# A helical minibinder against a Lamiales pectinesterase inhibitor domain

## The covered surface

The binder covers a largely helical face of a pectinesterase inhibitor domain-containing protein from Lamiales. Alanine, valine, leucine and phenylalanine side chains form much of this surface, with lysines and an arginine among them. The binder has 69 residues, arranged as two helices, a connecting loop and a long aspartate tail.

Target sequence: MNAGISNATNTRKHIETLLRKSRDVKGAVHECKLSYESVIGSLNSALSEVRDDKEYLTATYDLKIASTDNIERCAKAVASGKVKDETILSGNKVVPIFGMSAYNAVDKLMH

Starting binder sequence: SAAMLRSLLKSARSFLRDLLPGVDPELAKEIIRQEVRLAKRQLRAAFGIDDDDDDDDDDDDDDDDDDDD

Here is the predicted structure of the unmutated complex.
Amino acid sequence: MNAGISNATNTRKHIETLLRKSRDVKGAVHECKLSYESVIGSLNSALSEVRDDKEYLTATYDLKIASTDNIERCAKAVASGKVKDETILSGNKVVPIFGMSAYNAVDKLMH
Amino acid sequence: SAAMLRSLLKSARSFLRDLLPGVDPELAKEIIRQEVRLAKRQLRAAFGIDDDDDDDDDDDDDDDDDDDD
């Protein structure tokens, strides 16, 4: 099991639980579900690109997107929908830090 | 909370180990050490965690950094 992706996966599972409990947060929480699905996809792509293909430049691009664009989608929805769920808020802080740490690490491999 | 930070840092270290090739373990180990230290600072800032319990590097005694294998 890939421990680094597990935080994003746990956040996605929590979001699915919220969608089952309440329709009132449906719009913003649904956007965060899509956001975290994209995060997980980009992180998996980056792992494959480094390990299988040695495509470090492409991997840094995927890591950057996961930590910026993909998370910004959820962050905007959270702000607009006034979402107060601590698990989502925490994940939005952790994912960018993990993604940029990985970005920097792969970047150091290229130099 | 310090326990949450410790858990997050373990996750970050594991992610970086999975990401980096094992061809040069000394280089990978140094890169991971540097990036985990930076991630610790960033996580503390993001969650507003004060440094009351972080006297003298809040590491888990990795100063003698030995491979268990």
């Amino acid at each position: 099991m890939n421990a680094g992706i597990s935080n994003a996966t746990n956040t996605r599972k929590h979001i699915e639980t919220l969608l089952r409990k309440s329709r009132d947060v449906k719009g913003a929480v649904h956007e965060c579900k899509l956001s975290y699905e994209s995060v997980i996809g980009s992180l998996n792509s980056a792992l494959s690109e480094v390990r299988d293909d040695k495509e470090y430049l492409t991997a840094t691009y995927d890591l950057k997107i996961a930590s910026t664009d993909n998370i910004e989608r959820c962050a905007k929805a959270v702000a607009s929908g006034k979402v107060k769920d601590e698990t989502i808020l925490s994940g939005n802080k952790v994912v960018p830090i993990f993604g940029m740490s990985a970005y920097n690490a792969v970047d150091k491999l290229m130099h | 909370s310090a326990a949450m930070l410790r858990s997050l840092l373990k996750s970050a270290r594991s992610f970086l180990r999975d990401l980096l090739p094992g061809v040069d373990p000394e280089l990978a180990k140094e890169i991971i050490r540097q990036e985990v230290r930076l991630a610790k600072r960033q996580l503390r800032a993001a969650f507003g965690i004060d440094d009351d319990d972080d006297d003298d590097d809040d590491d888990d005694d990795d100063d003698d950094d030995d491979d268990d294998d």

All structures and outcomes described here are computed, and none has been checked by experiment. Each variant is built on the working design, the best one so far, and compared with it. Replacements are carried forward only where this is stated.

## The first helix

The first variant has arginine in place of the binder's Leu20, which packs against the target's Leu109. This is predicted to diminish binding severely, and the starting sequence remains the working design. The complex can no longer be modelled with confidence, so no new contacts can be described. A long, charged side chain is probably a poor substitute in a contact between leucines.

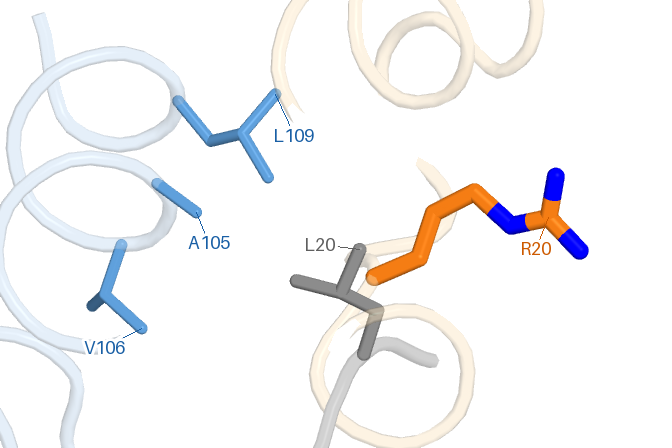
Arginine in place of Leu20 near the target's Ala105, Val106 and Leu109, with the old side chain gray, the new one orange and target residues blue. Dashes in these pictures mark polar contacts in a single prediction; the text goes by what most predictions agree on, which may be fewer bonds.

Glutamine in place of Ser11 is combined with leucine in place of Ala12, where both original residues rest on the target's Phe98. Computed binding goes up, and this variant becomes the working design. Both new side chains pack on Phe98, Leu12 also reaches the target's Ser101, and the binder's Leu43 picks up the target's Val94. Larger residues may cover the aromatic ring more fully, although the gain cannot be assigned to either replacement alone.

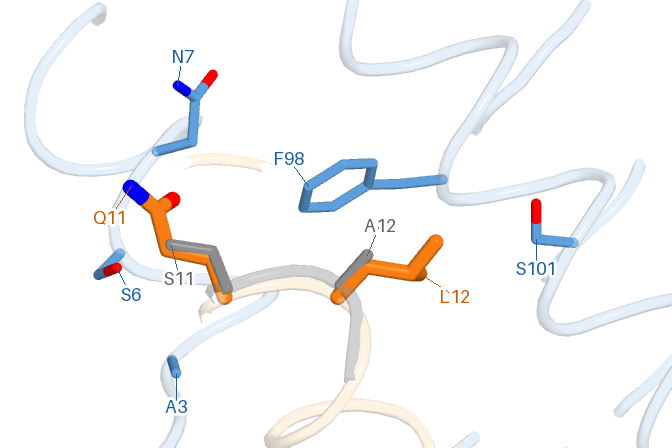
Glutamine in place of Ser11 and leucine in place of Ala12, with the target's Phe98, Ser101 and Asn7.

## The tail and the connecting loop

In the binder's tail, glutamine in place of Asp52 accompanies alanine in place of Asp63. Neither aspartate has a lasting contact with the target. Computed binding holds level. The new residues are equally detached, which probably explains why removing these negative charges matters little.

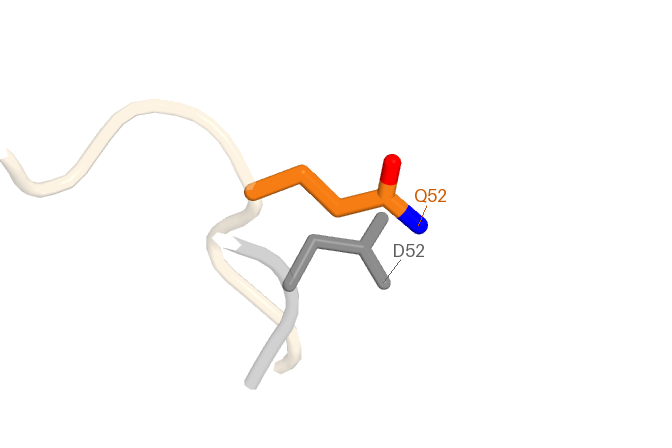
Glutamine in place of Asp52, with the old binder overlaid on the new pose and no target residue close enough to draw.

Alanine in place of Asp59 alters another tail residue with no steady partner. The variant is expected to bind about as well as the working design, and the alanine likewise stays off the target.

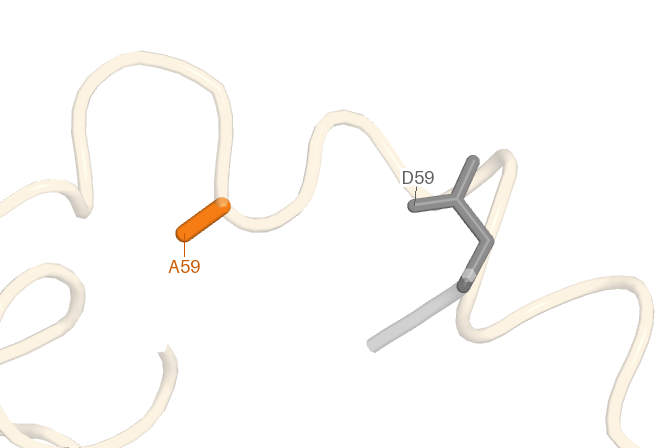
Alanine in place of Asp59, with the old binder laid over the new pose and no target residue nearby.

The next variant pairs proline in place of Asp24, in the connecting loop, with glutamate in place of Asp65, in the tail. Neither original residue engages the target consistently. No appreciable change in binding is predicted. The replacements find no partners, and the contact between the binder's Leu43 and the target's Val94 lapses at no evident cost.

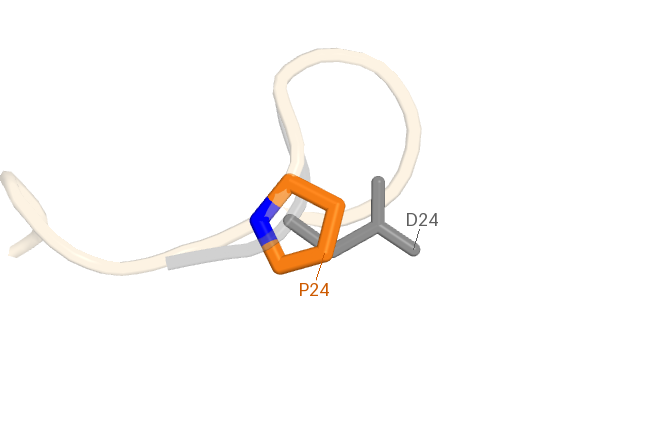
Proline in place of Asp24, with no target residue within drawing distance.

Just after the first helix, glycine in place of Pro21 removes a ring that lies against the target's Arg51. This is predicted to boost binding, and Gly21 joins Gln11 and Leu12 in the working design. The glycine has no stable target contact, and the binder's Leu43 again leaves the target's Val94, so the contacts do not explain the gain. One possibility is that a more flexible backbone lets the helices settle more favorably.

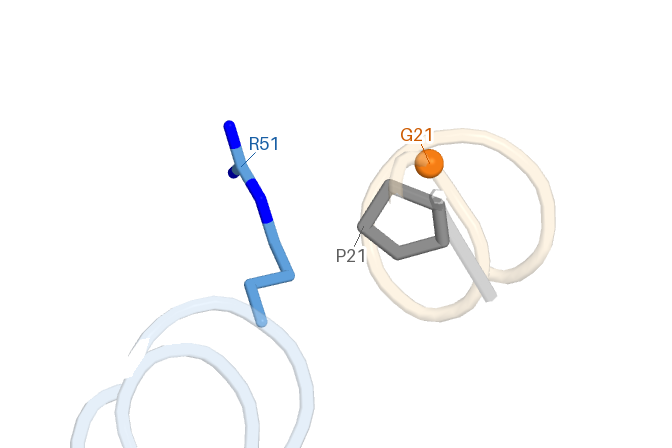
Glycine in place of Pro21, beside the target's Arg51.

## The second helix and its continuation

Arginine in place of Lys40 changes a second-helix residue that makes no regular contact with the target. Computed binding is essentially unchanged. The arginine keeps the positive charge and also stays clear of the target, so the interface presumably senses little difference.

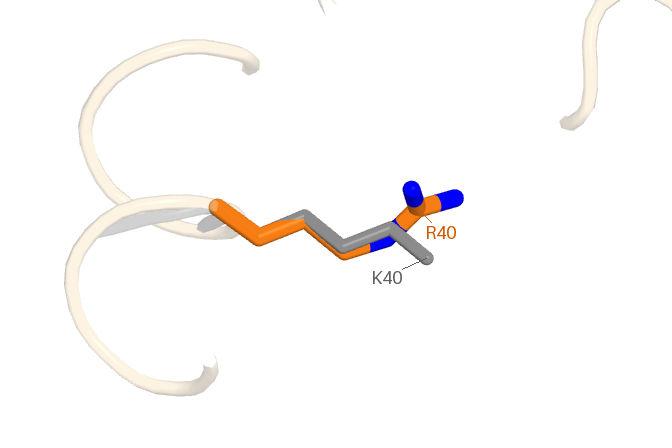
Arginine in place of Lys40, with no target residue near enough to show.

At the end of this helix, leucine in place of Phe47 shrinks a side chain that packs on the target's Ser90, Lys93 and Val94. The variant is expected to be a comparable binder. Leu47 keeps Lys93 and Val94 but not Ser90. Elsewhere in the binder, Ala46 loses its hold on Lys93, while Leu43 regains Val94. A smaller hydrophobic group appears sufficient here.

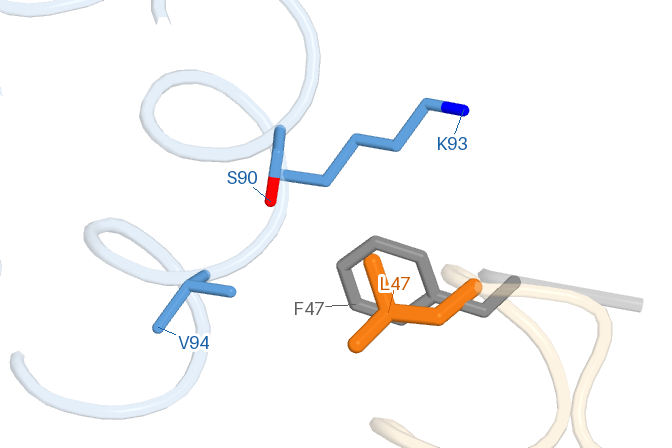
Leucine in place of Phe47, with the target's Ser90, Lys93 and Val94.

Proline in place of Asp51 falls early in the tail, where the aspartate has no persistent target contact. Predicted binding stays much as it was. The proline makes none either, and any stiffening of the chain seems unimportant.

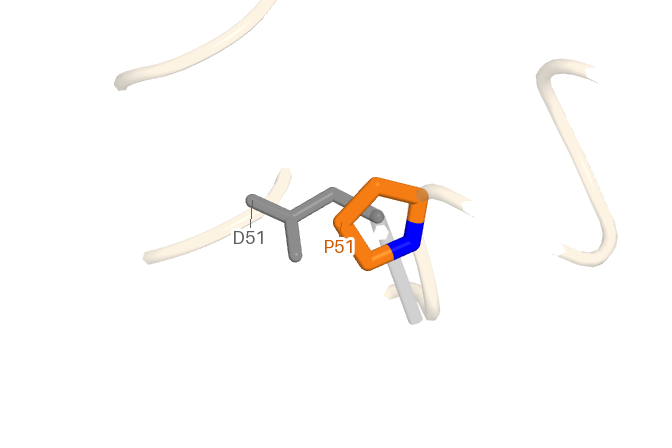
Proline in place of Asp51, with no target residue in drawing range.

## Contacts along both helices

One variant combines arginine in place of Ser14, which only grazes the target's Ala3, with serine in place of Gln34, which hydrogen-bonds to the target's Lys108. Together they leave computed binding about the same. Arg14 packs on Ala3, Ser34 preserves the hydrogen bond, and the binder's Leu8 gains the target's Phe98. Serine can evidently stand in as a polar partner, while the added packing brings no clear benefit.

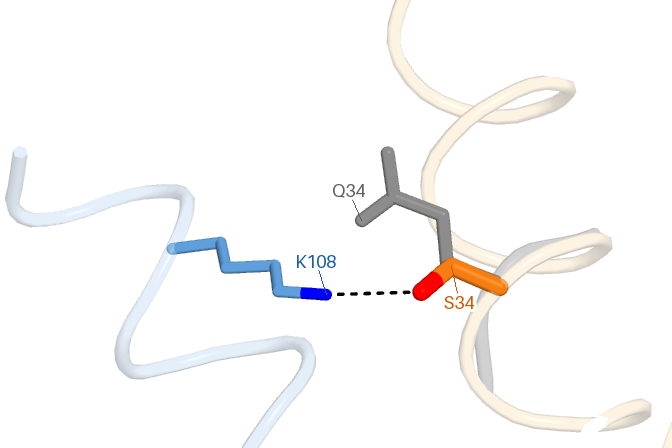
Serine in place of Gln34, next to the target's Lys108.

Arginine in place of Ala46 lengthens a residue that packs on the target's Lys93 and forms a backbone hydrogen bond with it. The expected effect on binding is negligible. Arg46 packs on the target's Lys93 and Ile97 but lacks the hydrogen bond, and the binder's Leu43 touches the target's Val94. The gains and the loss may offset one another, or may all be minor.

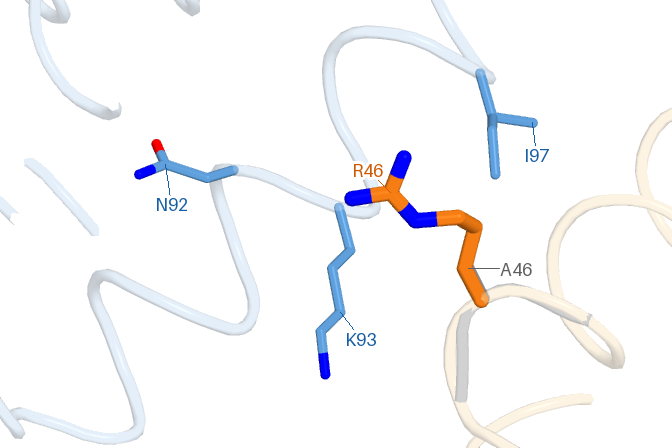
Arginine in place of Ala46, with the target's Asn92, Lys93 and Ile97.

Glutamine in place of the same Ala46, with its contacts to Lys93, comes together with leucine in place of Phe15, whose ring meets the target's Gly4, Leu47 and Ala102. Computed binding goes neither up nor down appreciably. Gln46 retains the alanine's contacts and adds Ile97. Leu15 keeps Gly4 but trades its other partners for the target's Phe98, which the binder's Leu8 also reaches, while the binder's Glu35 slips off the target's Ala105. Hydrophobic packing appears able to rearrange here with little penalty.

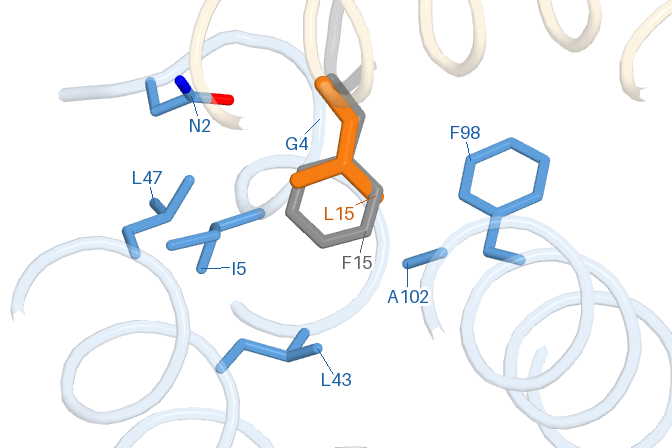
Leucine in place of Phe15, among the target's Gly4, Leu43, Leu47, Phe98 and Ala102.

Tyrosine in place of Leu16 and valine in place of Leu20 alter neighboring turns of the first helix. The leucines pack on the target's Ala102 and Leu109, respectively. This variant is expected to be a much weaker binder and is set aside. Tyr16 packs on the target's Ser101 and Ala102, hydrogen-bonding to the former and to the backbone of the latter, and Val20 touches the target's Ala105 and Leu109. The binder's Leu12 loses Ser101, while its Leu8 gains Phe98. Tyrosine may crowd the site, or the shorter, branched valine may fit and support the helix less well, but their effects cannot be separated.

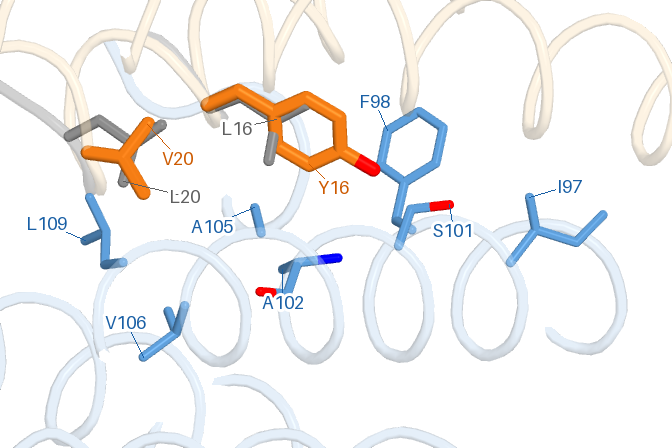
Tyrosine in place of Leu16 and valine in place of Leu20, facing the target's Ser101, Ala102, Ala105 and Leu109.

Arginine in place of Ser14 is next paired with leucine in place of Phe15. The serine brushes the target's Ala3, and the phenylalanine sits against its Gly4, Leu47 and Ala102. The prediction is for similar binding. As before, Arg14 packs on Ala3 and Leu15 on Gly4 and Phe98. The binder's Leu8 also meets Phe98, and its Glu35 hydrogen-bonds to the target's Asn104. This supports the inference that position 15 accommodates either hydrophobic side chain.

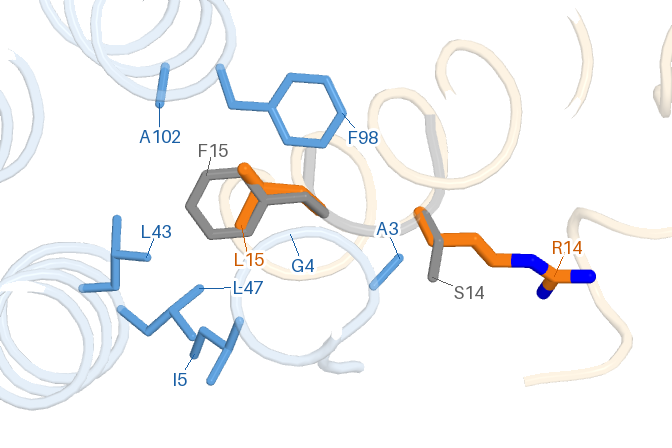
Arginine in place of Ser14 and leucine in place of Phe15, near the target's Ala3, Gly4, Leu47 and Phe98.

## The region around the target's Lys108, and the tail

Leucine in place of Gln34 removes a hydrogen-bond partner of the target's Lys108, and arginine in place of Leu38 changes a residue that scarcely reaches the target's Asn104. Computed binding is little affected. Leu34 only skims Lys108, and Arg38 brings a like charge close to it. Meanwhile the binder's Phe15 gains the target's Ile5, and its Glu35 hydrogen-bonds to Asn104. These additions may compensate, or solvent may soften the polar changes.

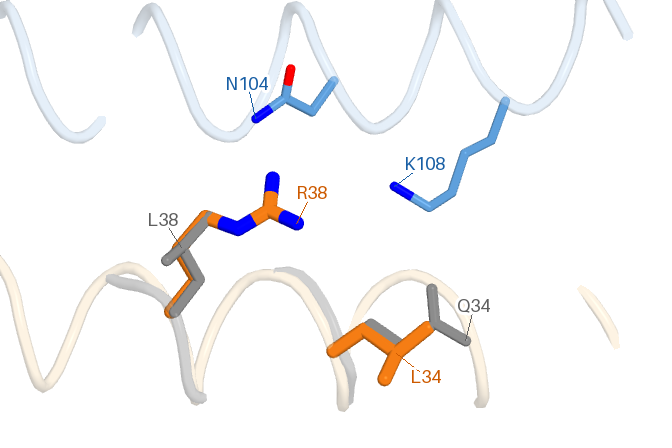
Leucine in place of Gln34 and arginine in place of Leu38, with the target's Asn104 and Lys108.

Serine in place of Gln34, which bonds to the target's Lys108, also appears with alanine in place of the unengaged Asp63. The result is expected to be an equivalent binder. Ser34 again supplies the hydrogen bond and Ala63 stays away from the target, so the interface probably changes little.

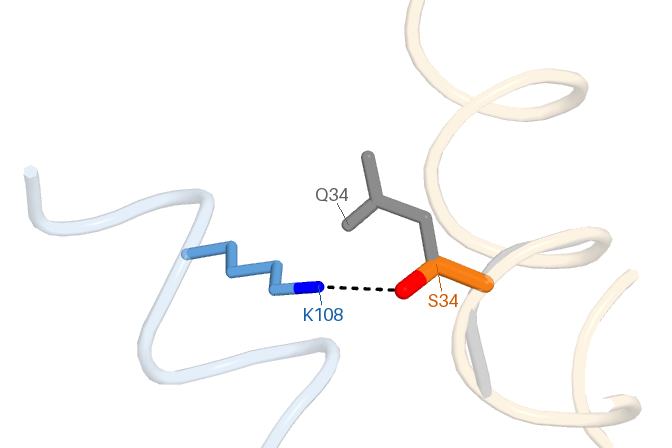
Serine in place of Gln34, shown with the target's Lys108.

Glutamate in place of Asp60 lengthens a tail side chain that has no settled target contact. No real shift in binding is predicted, as might be expected when the charge is conserved and the new residue is just as detached.

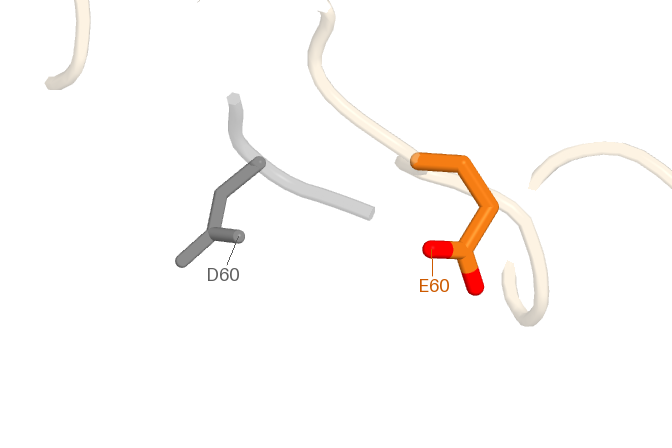
Glutamate in place of Asp60, with the old binder superposed on the new pose and no target residue close by.

Arginine in place of Gln34 accompanies glutamate in place of Gln42. The first glutamine hydrogen-bonds to the target's Lys108, and the second packs on its Ile97. Computed binding remains about level. Glu42 keeps Ile97, Arg34 sets a positive charge beside Lys108, and the binder's Glu35 loses its salt bridge to that lysine. The binder's Leu8 gains the target's Phe98. The polar contacts to Lys108 seem to contribute only modestly.

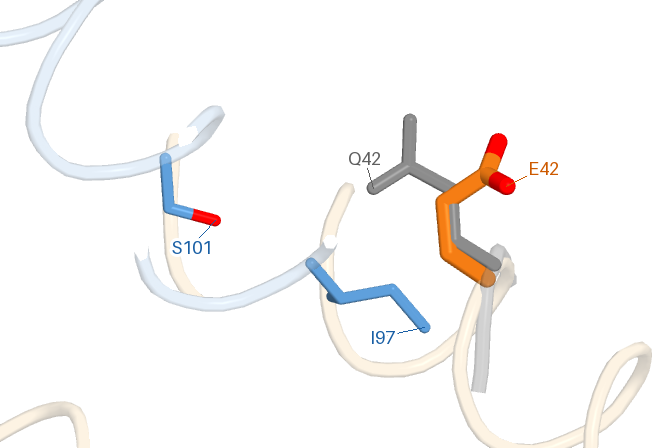
Glutamate in place of Gln42, near the target's Ile97 and Ser101.

## Leucines facing the target's Ala102 and Ile97

Glutamate in place of Leu16 is combined with glutamine in place of Leu43, where the leucines pack on the target's Ala102 and Ile97, respectively. Computed binding goes down, and the working design stands. Glu16 still packs on Ala102 and hydrogen-bonds to its backbone and to the target's Ser101, but Gln43 hardly reaches Ile97. The binder's Gln11 loses the target's Phe98, and its Ala46 loses Lys93. New contacts join the binder's Leu8, Phe15 and Glu35 to the target's Asn7, Phe98 and Ser101, respectively. Burying polar groups may cost more than the hydrogen bonds repay, though either replacement could be responsible.

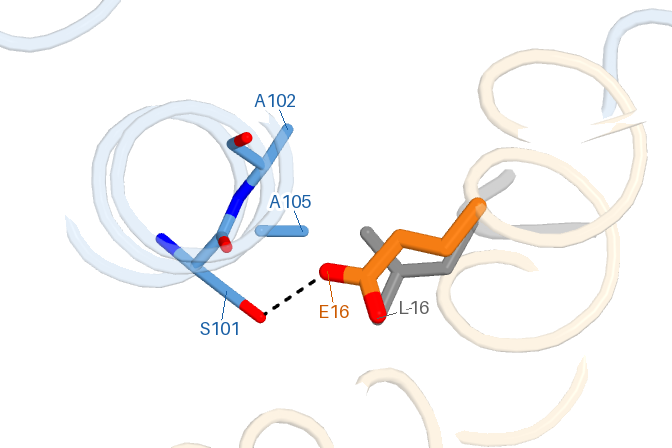
Glutamate in place of Leu16, with the target's Ser101, Ala102 and Ala105.

## The resulting design

The best design overall carries glutamine in place of Ser11, leucine in place of Ala12 and glycine in place of Pro21. It is expected to be a much stronger binder than the starting design, and its interface is modelled with confidence.

Final binder sequence: SAAMLRSLLKQLRSFLRDLLGGVDPELAKEIIRQEVRLAKRQLRAAFGIDDDDDDDDDDDDDDDDDDDD

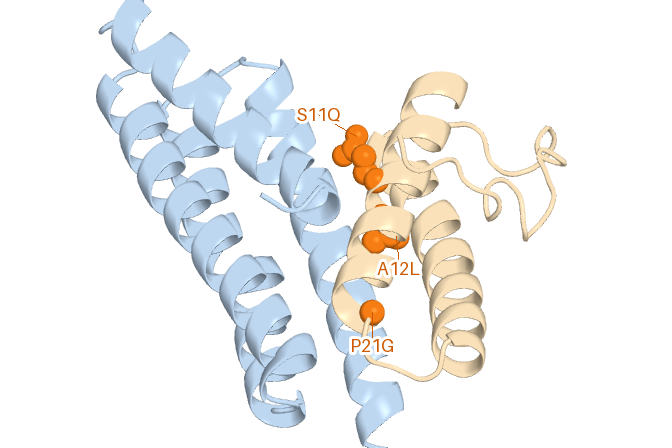
The whole final complex, with the target pale blue, the binder pale orange and the side chains that differ from the start as orange spheres.

## What the target wants from a binder

The predictions favor a mostly hydrophobic first helix. The binder's Gln11 and Leu12 together cover the target's Phe98, while its Phe15, Leu16, Leu19 and Leu20 pack across the target's Leu47, Val50, Ala102, Val106 and Leu109. Position 15 accepts leucine, but positions 16 and 20 are best left as they are, since every variant altering either is predicted to bind more weakly. Glycine is favored over proline at position 21.

On the second helix, the predictions support keeping Leu43 against the target's Ile97, although it is never varied alone, and phenylalanine or leucine at position 47 against the target's Val94. Binder positions 14, 34, 38, 42 and 46 are tolerant, and the tail replacements tried make no appreciable difference. The changes to avoid are arginine at position 20, tyrosine at 16 with valine at 20, and glutamate at 16 with glutamine at 43. On this surface, added hydrogen bonds are not predicted to make up for disturbed leucine packing.